The target is a helix-turn-helix protein from Bacillaceae: MKDVNVILINLDFLKAYLKDKDISQSQFADKVGVTQTTVNRIMNGKRNPGGKFIAGVLRSFNDLSFDEVFYYDKALSTE

The starting binder is a nanobody, numbered sequentially along its chain: QVQLVESGGGLVQPGRSLRLSCAASGYDISKKNLAWYRQAPGKQRELVASISIRGRKLYADSVKGRFTISRDNGKNTVYLQMNSLKPEDTAVYYCNVQGTDYWGQGTQVTVSS

In silico complex, binder last:
């Protein structure tokens, strides 16, 4: 079985960015096009970002790049 | 082998300044966000400052206006200028390449009269 990359969020960066811009989780959810529940779960580390979330962030926040907010997990599969 | 080596910590009086450095080897930091975290005894590790691949700087509220993060990609190094130090800044400071498990060993900063 080959290693599988997972896209993860730099949560510390995103939380700091949103605080710096004075954007609430509710406003963020609306801008990204996901539910507030989805944002809450992602921000609490309960859920990885999906394609809709990733695309929504990058489309809605033109000043952010993928590499600032997201990263690939290095080692996903063993055994 | 990737190494991150912090330096510049020490014991200083309140109101003084320190400049922390974190030199990376075996890894090119130019394509990643860099961050400084700190951990005081009995407390959770907290983000102090980050500098993104695009040069965006973000700070914890407790250090805004006093600390400045910077990077020199040519020297593969990230810095933290700490001005107007307070006893509350006492902690072990760690540098991190965000999105990786690469951490330095930490450097102690102690602010005490």
């Amino acid at each position: 079985m080959k290693d599988v990359n997972v896209i993860l969020i730099n949560l510390d960066f995103l939380k700091a960015y949103l605080k710096d811009k004075d954007i609430s989780q509710s406003q963020f959810a609306d801008k990204v096009g996901v539910t507030q529940t989805t944002v809450n779960r992602i921000m609490n580390g309960k859920r990885n970002p999906g394609g809709k979330f990733i695309a929504g962030v990058l489309r809605s926040f033109n000043d952010l790049s993928f590499d600032e907010v997201f990263y690939y997990d290095k080692a996903l599969s063993t055994e | 082998q990737v190494q991150l080596v912090e330096s510049g910590g020490g014991l200083v009086q309140p109101g003084r300044s320190l400049r922390l450095s974190c030199a990376a080897s075996g890894y090119d930091i130019s394509k990643k966000n860099l961050a400084w975290y700190r951990q005081a005894p009995g407390k959770q590790r907290e983000l102090v400052a980050s500098i993104s691949i695009r040069g965006r700087k973000l700070y914890a509220d407790s250090v805004k206006g006093r600390f400045t993060i910077s990077r020199d990609n040519g020297k593969n190094t990230v810095y933290l200028q700490m001005n107007s130090l307070k006893p509350e800044d006492t902690a072990v400071y760690y540098c991190n390449v965000q999105g990786t498990d690469y951490w330095g060993q930490g450097t102690q900063v102690t602010v005490s009269s």

Every structure and outcome here is a computed prediction, and none comes from an assay.

Should we expect the binder swaps I53->Y/R56->N/G99->N to leave binding intact, or change it?

Prediction: Change it, much for the worse. The binder's I53 rests on target D67, while its R56 lies against F13 and Y17 and forms salt bridges with D63 and E68. Short, neutral asparagine cannot supply those bridges, but the variant has no reliable pose to show which swap matters. The starting design remains the incumbent.

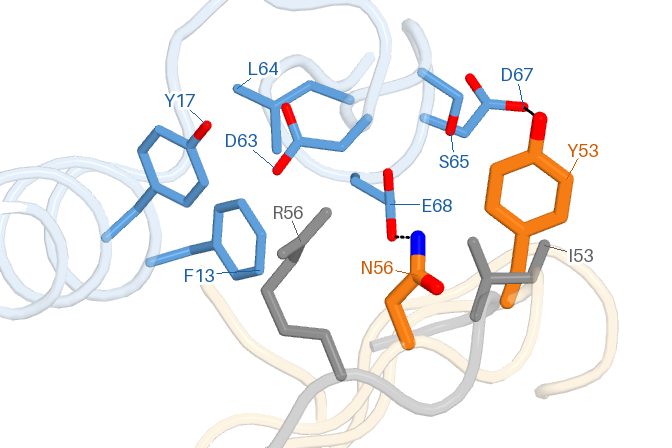
R56->N/I53->Y near target F13, D63, D67 and E68, with old side chains gray, new ones orange and target residues blue. Each close-up shows one of several predicted models, with close polar atoms joined by dashes; the discussion ignores those that don't recur across predictions.

Which tag fits N33->R/R54->K/Q98->S/Y102->Q: better, worse or tie?

Prediction: Far worse, with no dependable placement. In the incumbent, N33 hydrogen-bonds to the backbone of target E68, R54 leans on E68, and Q98 hydrogen-bonds to target N10. Arginine may be too long, and serine too short, to replace those amides.

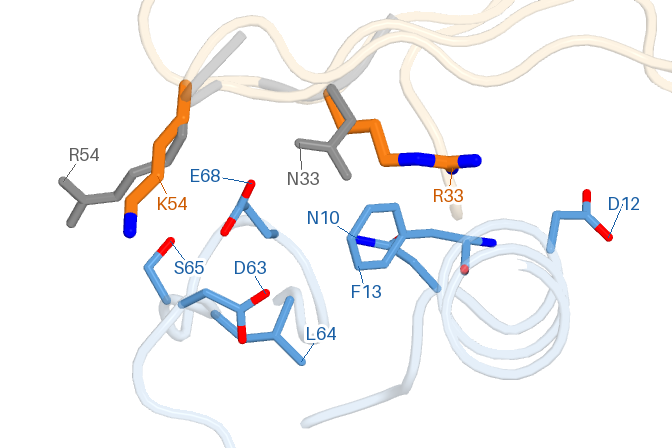
N33->R/R54->K near target F13, S65 and E68.

Is N33->T/S50->G/Q98->K a gain, a loss or neutral for binding?

Prediction: A large loss. The same binder amides go, along with S50, which grazes target F13. No convincing complex emerges, so broken hydrogen bonds are only a plausible cause.

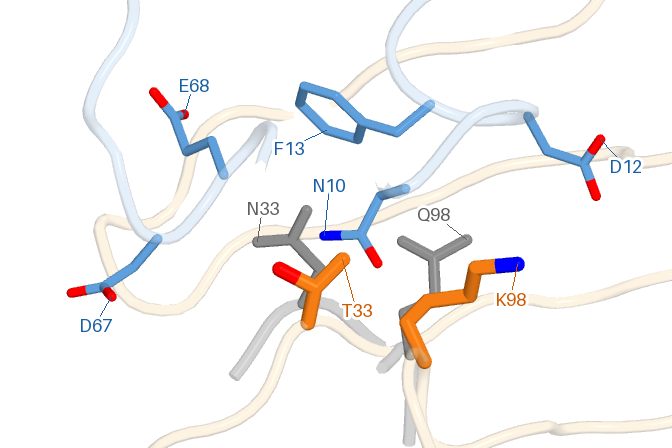
N33->T/Q98->K near target N10, D12 and E68.

Should K32->Y alone leave binding intact, or change it?

Prediction: Change it, for the worse. The lysine only brushes target Y71, and the tyrosine finds no lasting partner. Elsewhere, binder R56 slips off target Y17, suggesting an indirect effect.

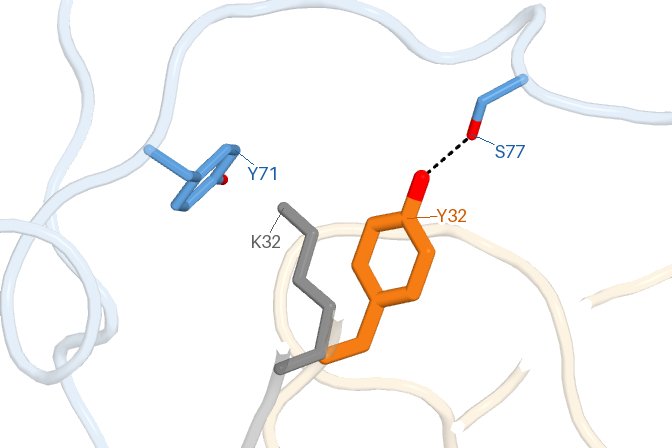
K32->Y near target Y71 and S77.

How would you tag G99->M: better, worse or tie?

Prediction: Better. In the binder's CDR3 loop, glycine scarcely reaches target Y71 and Y72. Methionine settles against N10 and Y71, probably filling vacant space with its flexible, nonpolar side chain. This variant becomes the incumbent.

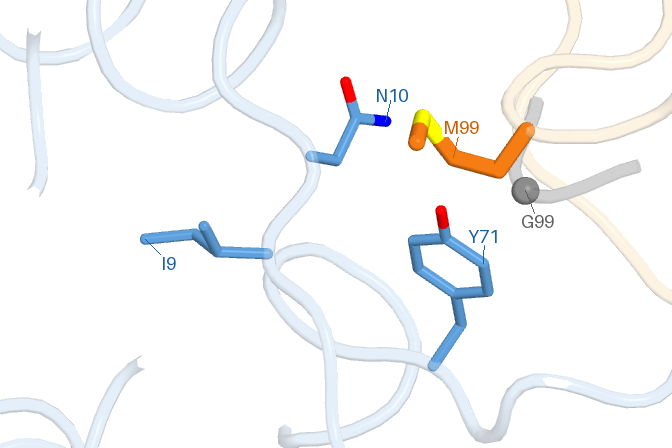
G99->M beside target I9, N10 and Y71.

Would you label D28->S/K32->Y/T100->H a gain, a loss or neutral?

Prediction: A loss. None of the new side chains holds on to the target, and binder M99 loses its packing on target N10. That may undo part of the previous round's benefit.

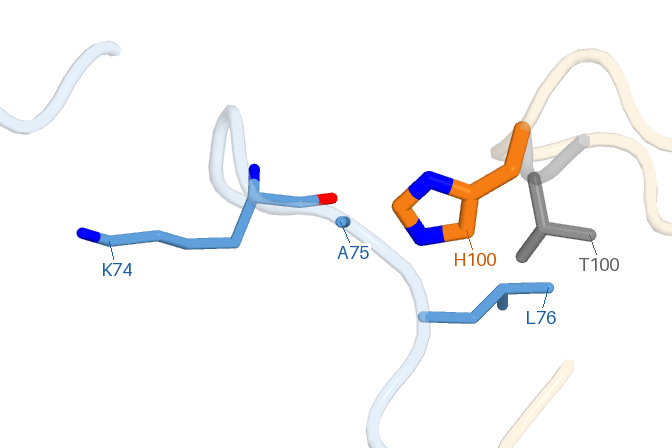
T100->H near target K74, A75 and L76.

Do you expect N33->I/R54->D/L58->F/Y102->M to preserve binding, or change it?

Prediction: Change it, greatly for the worse, leaving the pose uncertain. Isoleucine cannot make N33's side-chain hydrogen bond, and aspartate brings negative charge toward target E68. Phenylalanine may also crowd the target helix where binder L58 meets F13, A16, Y17 and D20. Any of these could contribute.

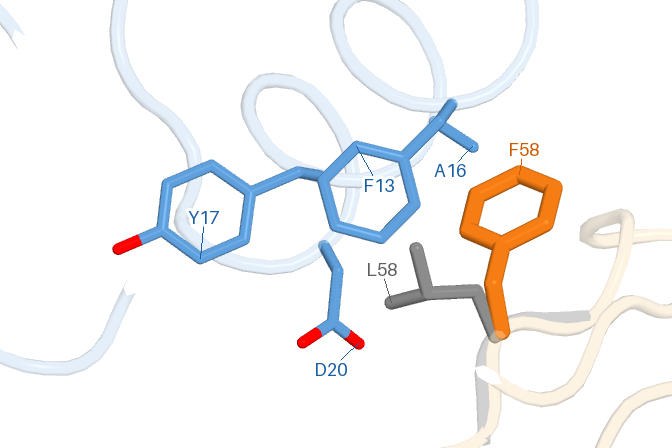
L58->F laid onto the incumbent's pose, beside target F13, A16, Y17 and D20.

Better, worse or tie: where does L34->M/R54->G/R56->I/M99->P belong?

Prediction: Better. In the binder's CDR2 loop, R54's packing on target S65 and E68 gives way to a hydrogen bond from the G54 backbone to E68. I56 gives up arginine's salt bridges and aromatic contacts and simply rests on target D63. The binder's I53 backbone also bonds to E68, and its S52 reaches target F13.

Perhaps smaller residues let the loop settle around the E68 carboxylate. P99 keeps methionine's partners, target N10 and Y71, and may stiffen CDR3, while binder position 34 stays out of steady contact. No swap can take sole credit, and all four are carried forward.

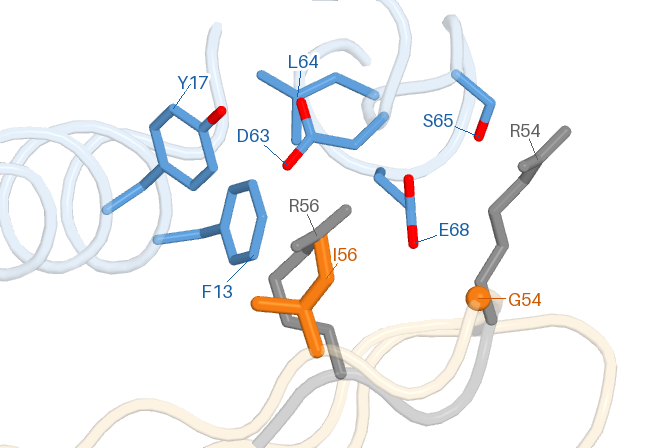
R56->I/R54->G near target F13, D63, S65 and E68.

What label suits N33->M/G54->S/Q98->I/D101->Y: gain, loss or neutral?

Prediction: A large loss, without a trustworthy pose. Nonpolar side chains replace the amides that bond to target E68 and N10. Serine might also disfavor the backbone shape that lets binder G54 reach E68.

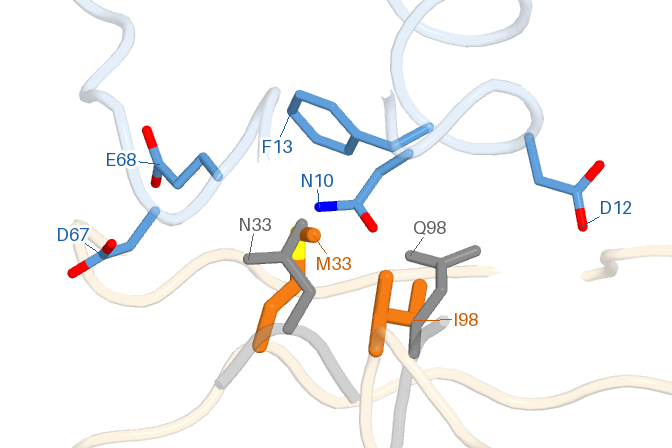
N33->M/Q98->I near target N10, D12 and E68.

Should binding stay intact with K32->Y/K57->T/T100->H, or change?

Prediction: It stays about intact. H100 gains a contact with target Y71, but binder Q98 drops its hydrogen bond to target N10, and the effects may cancel. Neither Y32 nor T57 engages the target steadily. The incumbent stands.

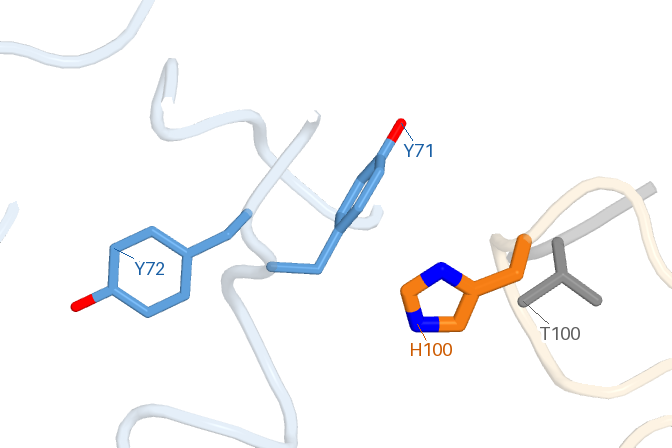
T100->H beside target Y71 and Y72.

Does N33->S/I53->Y/Q98->W earn the tag better, worse or tie?

Prediction: Worse by far, and the binder cannot be placed with confidence. Serine may fall short of the target's E68 backbone. Bulky rings may also fit poorly where I53 meets target D67 and E68, and where Q98 meets N10.

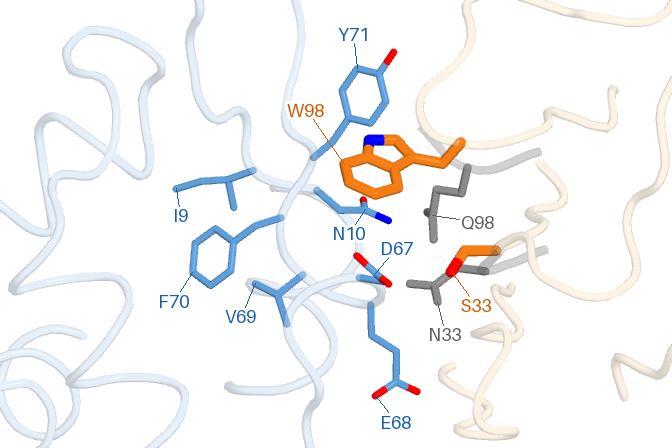
Q98->W/N33->S near target N10, E68 and Y71.

Is I56->V a gain, a loss or neutral?

Prediction: A loss. Isoleucine sits against target D63, whereas valine, one carbon smaller, only skims D63 and Y17. Both are branched and nonpolar, so reach is the likely difference.

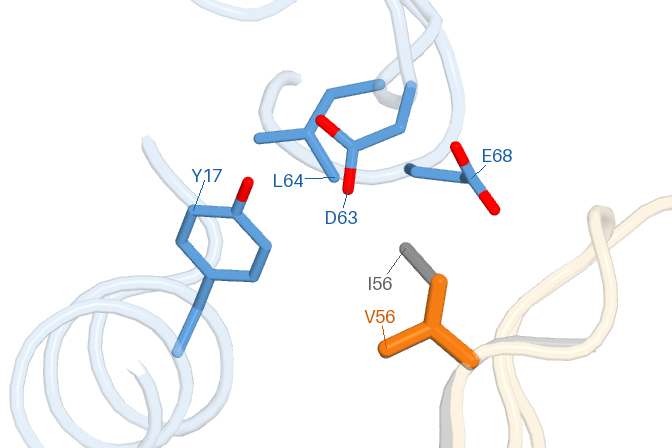
I56->V near target Y17 and D63.

On the present incumbent, should D28->S/K32->Y/T100->H leave binding intact, or change it?

Prediction: Change it, for the better. Where K32 merely grazes target Y71, Y32 lies against L76 and hydrogen-bonds to the S77 backbone. Unlike T100, H100 packs against target Y71 and L76. Binder V2 and Y102 also close on L76, apparently sheltering this nonpolar residue of the target's tail. All three swaps are kept.

The same trio is unfavorable before L34->M/R54->G/R56->I/M99->P, so its benefit seems to depend on that background. The tied round also has Y32 and H100, but with D28 and T57. Having S28, keeping K57, or both may therefore matter, although no direct contact explains why.

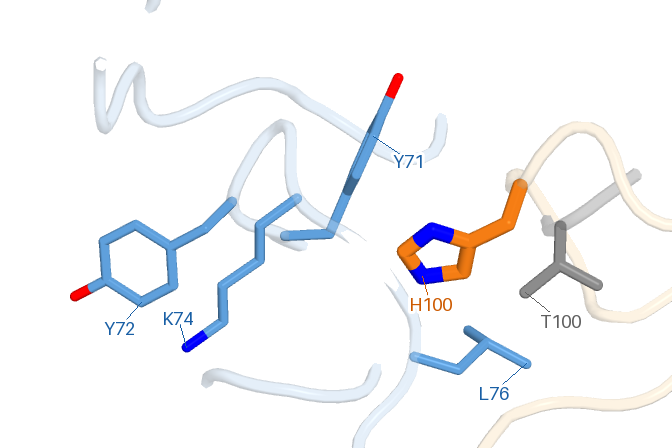
T100->H beside target Y71, K74 and L76.

Which tag goes on P99->H: better, worse or tie?

Prediction: Far worse. Histidine still touches target N10 and Y71, yet binder H100 comes off Y71 and binder I56 comes off D63. Proline's value may lie in how its constrained backbone positions other residues.

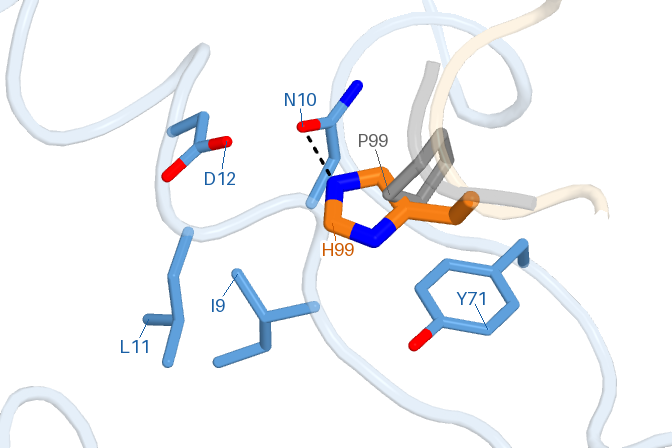
P99->H beside target N10 and Y71.

Gain, loss or neutral: how should we label G26->L/G54->R/P99->Y?

Prediction: A large loss. R54 keeps the backbone bond to target E68 and adds packing on S65 and E68. However, Y99 retains target Y71 without N10, L26 loses glycine's faint touch on target T78, and binder V2, Y27 and Y32 all release L76. The loosened hold on the tail is a likely cause.

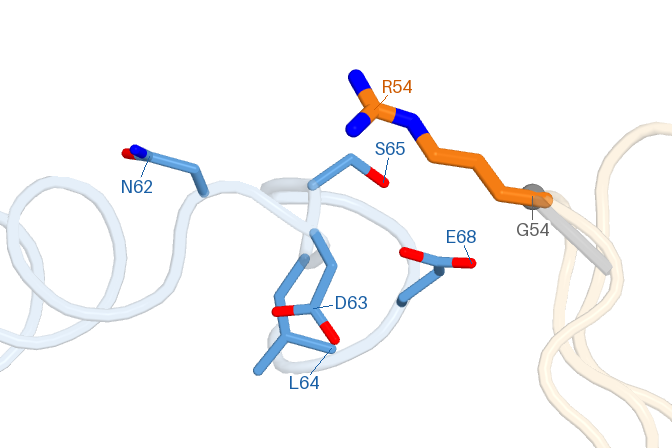
G54->R near target D63, S65 and E68.

Should we expect K31->R/N33->F/P99->N to leave binding intact, or change it?

Prediction: Change it, much for the worse, with no credible pose. Binder K31 hardly meets target S77 and E79, so suspicion falls more on losing N33's hydrogen bond to target E68 and proline's constraint beside target N10 and Y71.

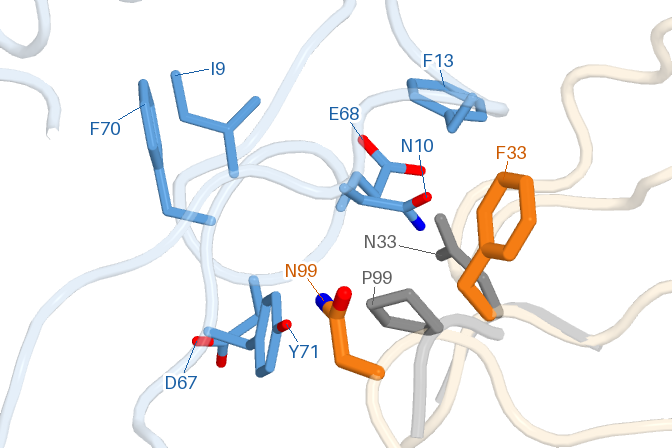
P99->N/N33->F laid onto the incumbent's pose, near target N10, E68 and Y71.

The best design overall carries D28->S/K32->Y/L34->M/R54->G/R56->I/G99->P/T100->H. It has a confidently modelled interface and is predicted to be far better than the start.

Its sequence is: QVQLVESGGGLVQPGRSLRLSCAASGYSISKYNMAWYRQAPGKQRELVASISIGGIKLYADSVKGRFTISRDNGKNTVYLQMNSLKPEDTAVYYCNVQPHDYWGQGTQVTVSS

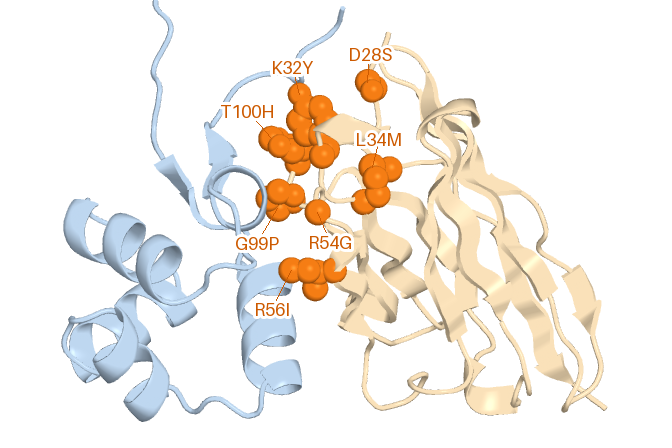
The whole final complex, with the target pale blue, the binder pale orange and side chains that differ from the start as orange spheres.

So what does this target want from a binder? Around target E68, the predictions favor neutral hydrogen-bond partners: N33, S52 and the backbone of I53 and G54, with I56 long enough to reach target D63. Along the target helix, the binder keeps Y37 and L47 at D12, nonpolar L58 against F13, A16 and Y17, and acidic D61 opposite K19, though none is tested alone.

At target N10 and Y71, the predictions favor Q98 beside a compact, rigid P99. At the tail, they favor the rings of Y32 and H100, which join binder V2, Y27, V97 and Y102 around target L76.

They disfavor valine at binder position 56 and histidine at 99. Every variant that replaces N33, I53 or Q98 also loses a reliable pose, so these are prudent to keep, although each is only ever changed alongside other residues.